# Side-chain replacements in a minibinder against a DUF3800 protein

The target is a DUF3800 domain-containing protein from Micrococcales.

Target sequence: MSEKYFAYVDETGDLGDLSVSPKASPHFGMAAILFPASAAGDVRRMITDLKDEFRVPHDKPFSWKEYVRDHDRRLHVADHLSMLDKVQAIYVYTDKAAVTEGTYTTERGALYNYVAGKMLKNILWAARNSGVKKGDLTIRFSHVKGFDHDSVSRPYLETTLPAQQSLPMELLDSLQWVAATKYRESDVADLFAGCLNEALRPGRYGHVEGRYLRTVWPRVRGVENCTNASNYCAVLPGFMAMPNYKVISPGWFPCPDCPKIK

Starting binder sequence: MSFLIEVAALPSPSESIRAFNRIMRDRFDRLERDARERFGDDNARVLAALDAFQDQRFDQLSLLLDALNTGDVSPLRRR

All structures and binding effects described here are predicted by computation, and none has been measured.

## 1. Asp66Leu

Asp66, in the binder's third helix, forms a salt bridge with target Arg128. With leucine in its place, predicted binding is stronger, and the variant becomes the parent sequence.

The salt bridge gives way to a backbone hydrogen bond with target Asn129. Elsewhere, binder Gln54 gains contact with target Asn244, while binder Asp51 and Arg57 lose contacts with target Pro243 and Val235, respectively. A bulky, uncharged side chain may suit this helical surface better than a carboxylate, which is costly to strip of water.

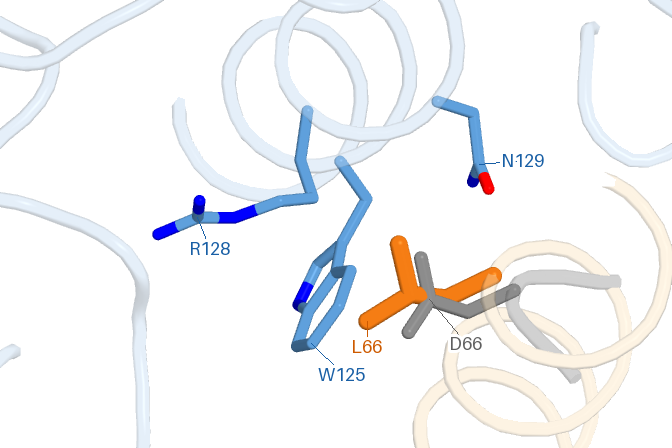
Asp66Leu beside target Trp125, Arg128 and Asn129, with the old side chain in gray, the new one in orange and target residues in blue. Here and below, any dashes link polar atoms that lie close in one sampled model; the text goes by what most predictions agree on, which may be fewer bonds.

## 2. Ser62Asn

One turn back along the same helix, Ser62 rests against target Trp125. The modelled interface improves when asparagine replaces it, and Asn62 joins Leu66 in the parent sequence.

Asparagine keeps the tryptophan contact and adds a hydrogen bond to target Arg221. Its short amide probably reaches a partner that lies beyond serine's range while still fitting beside the indole ring.

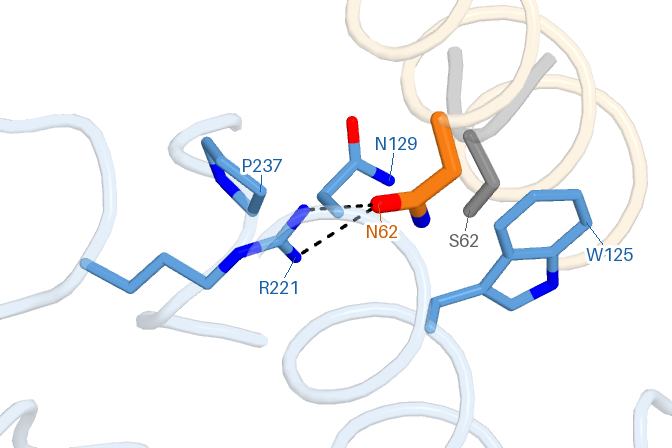
Ser62Asn with target Trp125, Asn129, Arg221 and Pro237.

## 3. Leu66Ala

In the current parent sequence, Leu66 lies against target Arg128 and Asn129, and its backbone hydrogen-bonds to the latter. Shortening it to alanine is expected to hurt binding, so leucine stays.

Alanine only grazes Asn129. Binder Asn69 also loses its hydrogen bond to that residue, although binder Asn21 gains one to the backbone of target Val235. A methyl group seems too small to cover the surface that leucine occupies.

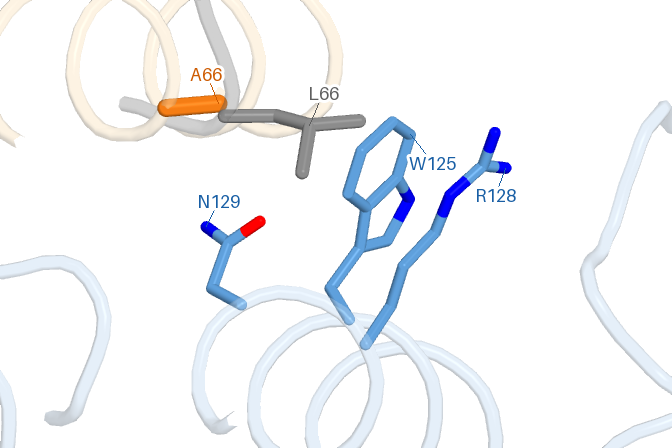
Leu66Ala with target Trp125, Arg128 and Asn129.

## 4. Arg18Ala

Arg18, in the binder's second helix, touches target Ala229. Replacing it with alanine leaves predicted affinity about the same, and the parent sequence is retained.

The alanine contacts target Ser230 instead. Since both length and charge can be removed, the arginine appears to contribute little.

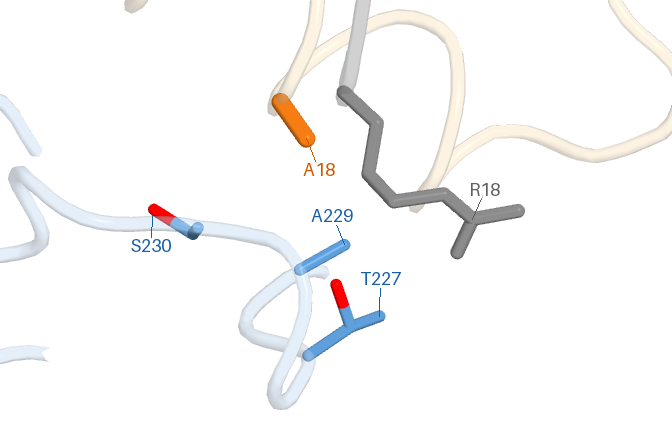
Arg18Ala with target Thr227, Ala229 and Ser230.

## 5. Leu65Glu

Leu65 of the third helix sits against Pro237 in a target loop. A glutamate here makes no appreciable difference to predicted binding and is not adopted.

Glu65 forms a salt bridge with target Arg221 but also comes close to the negative charge of target Glu224. Binder Arg18 and Asn21 gain contact with target Tyr232. Repulsion and the lost proline contact plausibly cancel the benefit of the new ion pair.

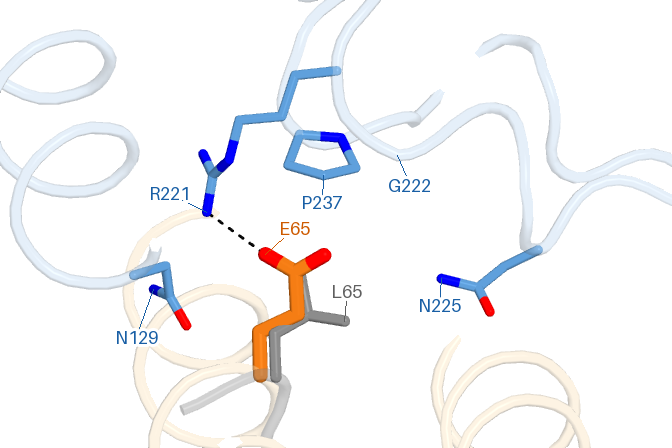
Leu65Glu with target Asn129, Arg221, Gly222, Asn225 and Pro237.

## 6. Asp55Gly

Asp55, midway along the third helix, forms salt bridges with target Lys118 and Lys121. Predicted affinity falls on replacement with glycine, and the aspartate is kept.

Only a backbone hydrogen bond to Lys121 remains. The likely cost is the loss of a negative charge well placed between the lysines, though glycine's low helix propensity may also contribute.

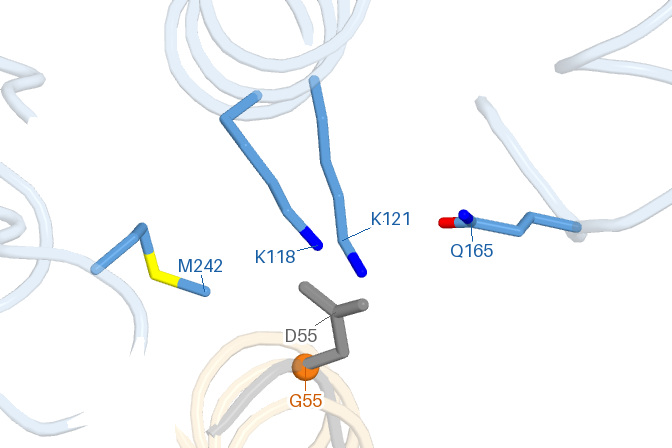
Asp55Gly with target Lys118, Lys121, Gln165 and Met242.

## 7. Asn62Tyr

Binder Asn62 touches target Trp125 and hydrogen-bonds to target Arg221. With tyrosine at this position, predicted binding is much weaker, and the variant is discarded.

The ring lies against target Asn122, Trp125 and Pro237. Tyr62 also hydrogen-bonds to Asn122, to the Pro237 backbone and, through its own backbone, to target Asn129, but the Arg221 bond is gone. These extensive contacts do not themselves explain the decline. The ring may be too large to fit without strain or unfavorable burial of polar groups.

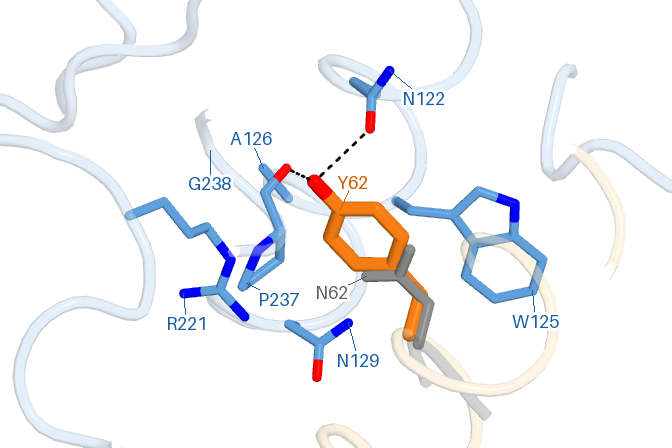
Asn62Tyr with target Asn122, Trp125, Asn129, Arg221 and Pro237.

## 8. Arg18His

Histidine now replaces binder Arg18, the residue touching target Ala229. The modelled interface is about as good as before, and arginine remains in the parent sequence.

His18 hydrogen-bonds to target Thr227. Arginine, alanine and histidine all fare alike, which suggests a peripheral position where a hydrogen bond to the target is worth little more than one to water.

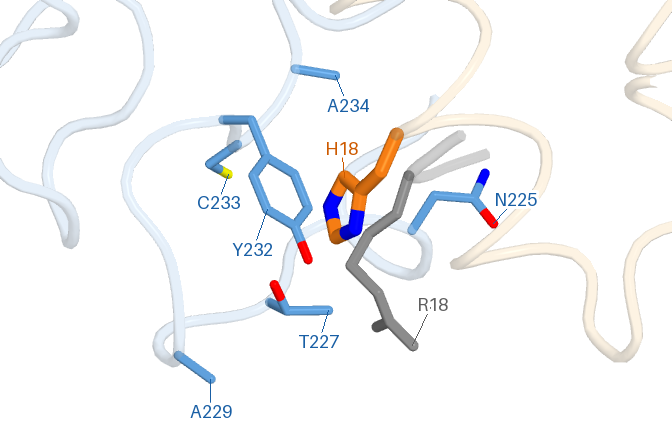
Arg18His with target Asn225, Thr227, Ala229 and Tyr232.

## 9. Arg22Lys

Arg22, in the second helix, has no persistent contact with the target. Its replacement by lysine is expected neither to help nor to hurt, and is not carried forward.

Lys22 reaches target Tyr232. The charge is conserved, and a flexible chain brushing an aromatic ring probably adds too little to matter.

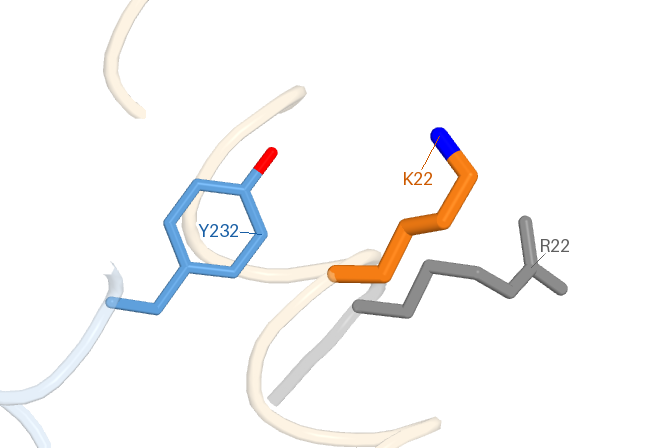
Arg22Lys with target Tyr232.

## 10. Asn62Gln

This variant lengthens binder Asn62, which contacts target Trp125 and Arg221, by one methylene group. The modelled interface deteriorates, so asparagine is retained.

Glutamine preserves both the Trp125 contact and the Arg221 hydrogen bond, and binder Phe58 gains contact with target Lys121 and Trp125. The contacts therefore leave the result unexplained. Taken with serine and tyrosine, it suggests a narrow size preference, with the longer amide perhaps paying more to hold the same arrangement.

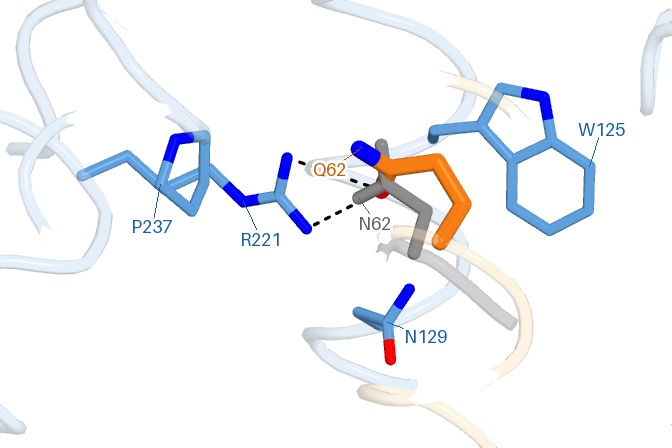
Asn62Gln with target Trp125, Asn129, Arg221 and Pro237.

## 11. Leu66His

Binder Leu66, which covers target Arg128 and Asn129, is replaced by histidine. Predicted affinity holds roughly steady, and the parent sequence keeps leucine.

His66 stays against Arg128 but leaves Asn129. Binder Asn69 loses its hydrogen bond to Asn129, and binder Leu63 its contact with target Trp125. Meanwhile binder Phe58 and Asp59 meet Trp125, and Phe58 also reaches target Phe239. Across the residues tried at position 66, enough largely uncharged bulk to lie against Arg128 seems to be what matters.

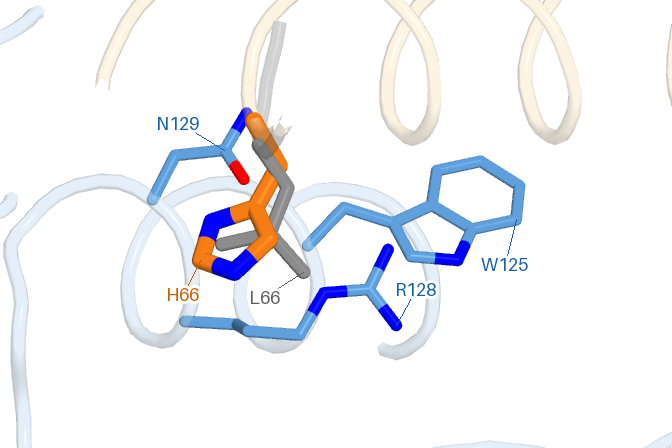
Leu66His with target Trp125, Arg128 and Asn129.

## 12. Leu63Ile

Leu63 in the third helix leans on target Trp125. Exchanging it for isoleucine has little effect on predicted binding, and the parent sequence stands.

Ile63 makes the same contact, and binder Phe58 gains one with target Phe239. The tryptophan apparently accepts either branching pattern in a hydrophobic neighbor of this size.

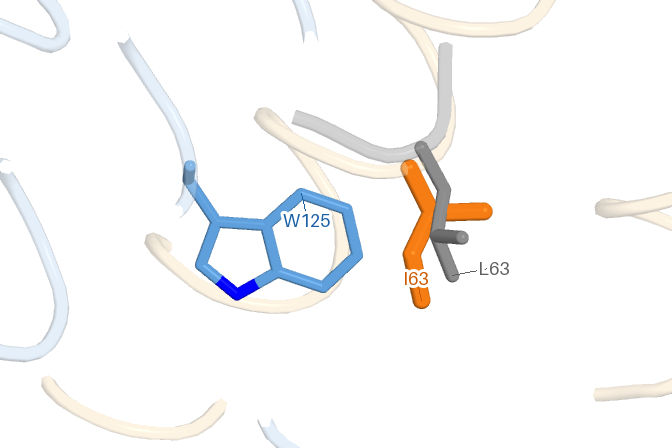
Leu63Ile with target Trp125.

## 13. Asn43Arg

Near the start of the third helix, Asn43 touches Glu101 in a target loop. With arginine here, predicted affinity is essentially unchanged, and the replacement is set aside.

Arg43 forms a salt bridge with Glu101. At the end of the interface, water probably screens the pair, and ordering a long side chain may consume what gain is left.

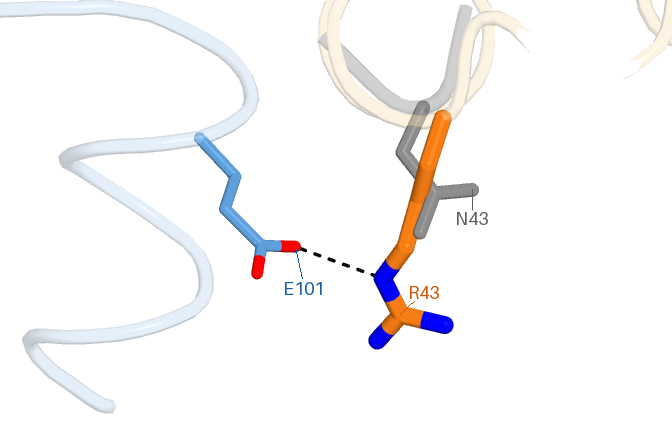
Asn43Arg with target Glu101.

## 14. Phe58Ser

Phe58 of the third helix nestles among target Asn122, Leu236, Pro237 and Met240. Replacing it with serine leaves predicted binding about as strong as before. The parent sequence keeps phenylalanine.

Serine makes only faint contact with target Lys121, Asn122 and Met240. Binder Gln54 trades its contact with target Met242 for a hydrogen bond to the backbone of target Pro243. That shift may compensate in part, but the contacts do not really explain why losing so large a hydrophobic group is tolerated.

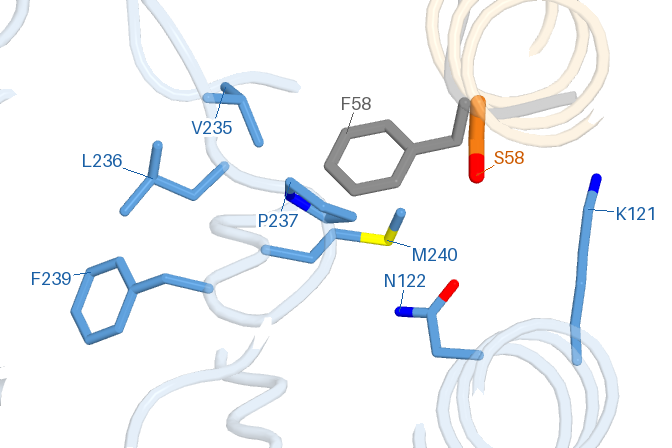
Phe58Ser with target Lys121, Asn122, Leu236, Pro237, Phe239 and Met240.

## 15. Glu32Gln

Glu32, in the second helix, forms a salt bridge with target Lys246. The neutral replacement glutamine neither raises nor lowers predicted affinity noticeably, and glutamate is kept.

Gln32 hydrogen-bonds to the same lysine. A hydrogen-bond acceptor of this length thus appears sufficient, even without a negative charge.

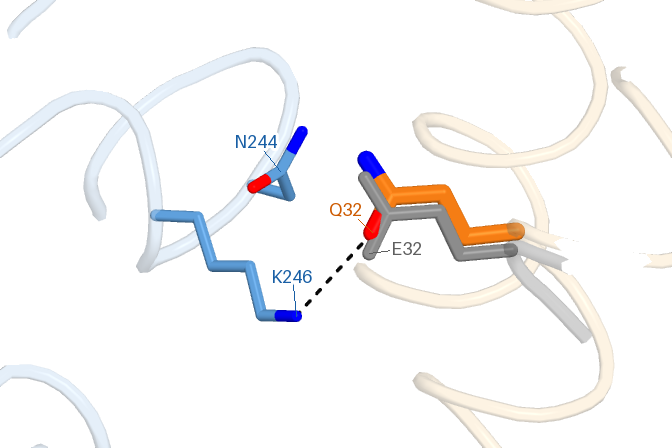
Glu32Gln with target Asn244 and Lys246.

## 16. Leu61Tyr

Leu61, in the third helix, lies against target Pro237. Predicted affinity rises with tyrosine in its place, and this variant becomes the parent sequence.

Tyr61 contacts the same proline, and farther along the helix binder Asp51 gains contact with target Tyr104. Aromatic rings often stack favorably on proline, so a broader, flatter contact is a plausible reason, although a small adjustment of the whole helix could also contribute.

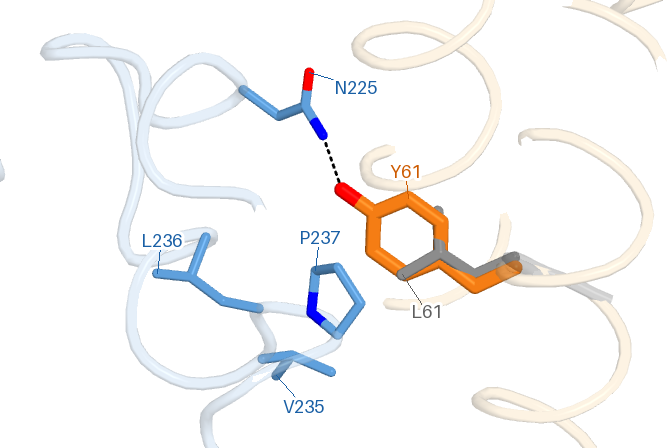
Leu61Tyr with target Asn225, Val235, Leu236 and Pro237.

## 17. Glu32Arg

In this parent sequence, binder Glu32 hydrogen-bonds to target Asn244 and pairs with target Lys246. Reversing its charge with arginine makes predicted binding far weaker, and the variant is rejected.

No reliable bound arrangement emerges, so the new contacts are unknown. Because glutamine was tolerated, loss of the negative charge is unlikely to be the whole cause. More probably, a bulky positive group is repelled by Lys246 and cannot accept its hydrogen bond.

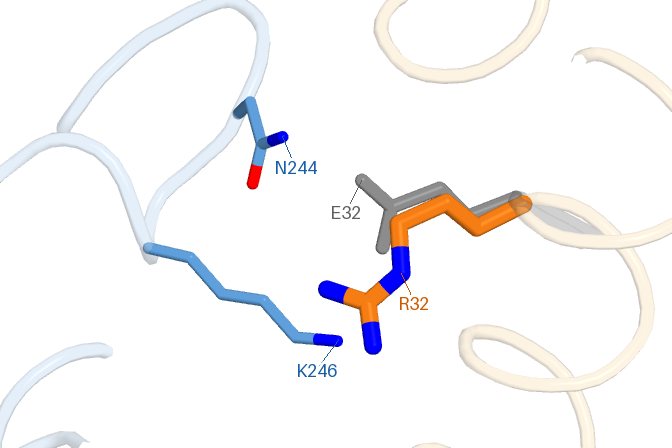
Glu32Arg laid onto the pose of the parent sequence, with target Asn244 and Lys246.

## The final design and the target's preferences

The best design overall carries Leu61Tyr, Ser62Asn and Asp66Leu. Its predicted binding is far stronger than that of the starting binder, and its interface is modelled with confidence.

Final binder sequence: MSFLIEVAALPSPSESIRAFNRIMRDRFDRLERDARERFGDDNARVLAALDAFQDQRFDQYNLLLLALNTGDVSPLRRR

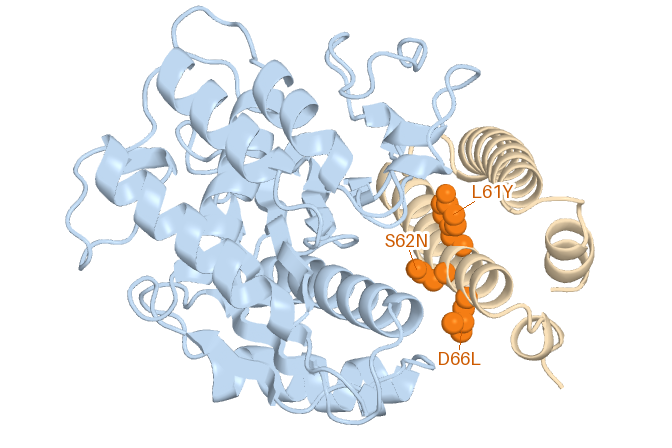
The final complex, with the target in pale blue, the binder in pale orange and side chains that differ from the start as orange spheres.

The predictions place much of the interface on the binder's third helix. They favor an aromatic ring at position 61 against target Pro237, a short amide at 62 between target Trp125 and Arg221, and a sizeable uncharged residue at 66 against target Arg128. Aspartate is favored at 55, facing target Lys118 and Lys121. On the second helix, position 32 suits an acid or amide that can accept a hydrogen bond from target Lys246.

Other modelled contacts go untested. Binder Asp51 hydrogen-bonds to target Tyr104 and Tyr114, binder Asp59 and Asp29 pair with target Lys121 and Lys246, respectively, and binder Phe28 lies along target Asn244 to Lys246. Binder positions 18, 22, 43, 58, 63 and 65 tolerate the replacements tried, without benefit.

The predictions argue against arginine at 32, glycine at 55, glutamine or tyrosine at 62, and alanine or aspartate at 66. They also give no clear reward for the salt bridges added at 43 and 65, which suggests that a side chain's fit and surroundings matter more here than an extra ion pair.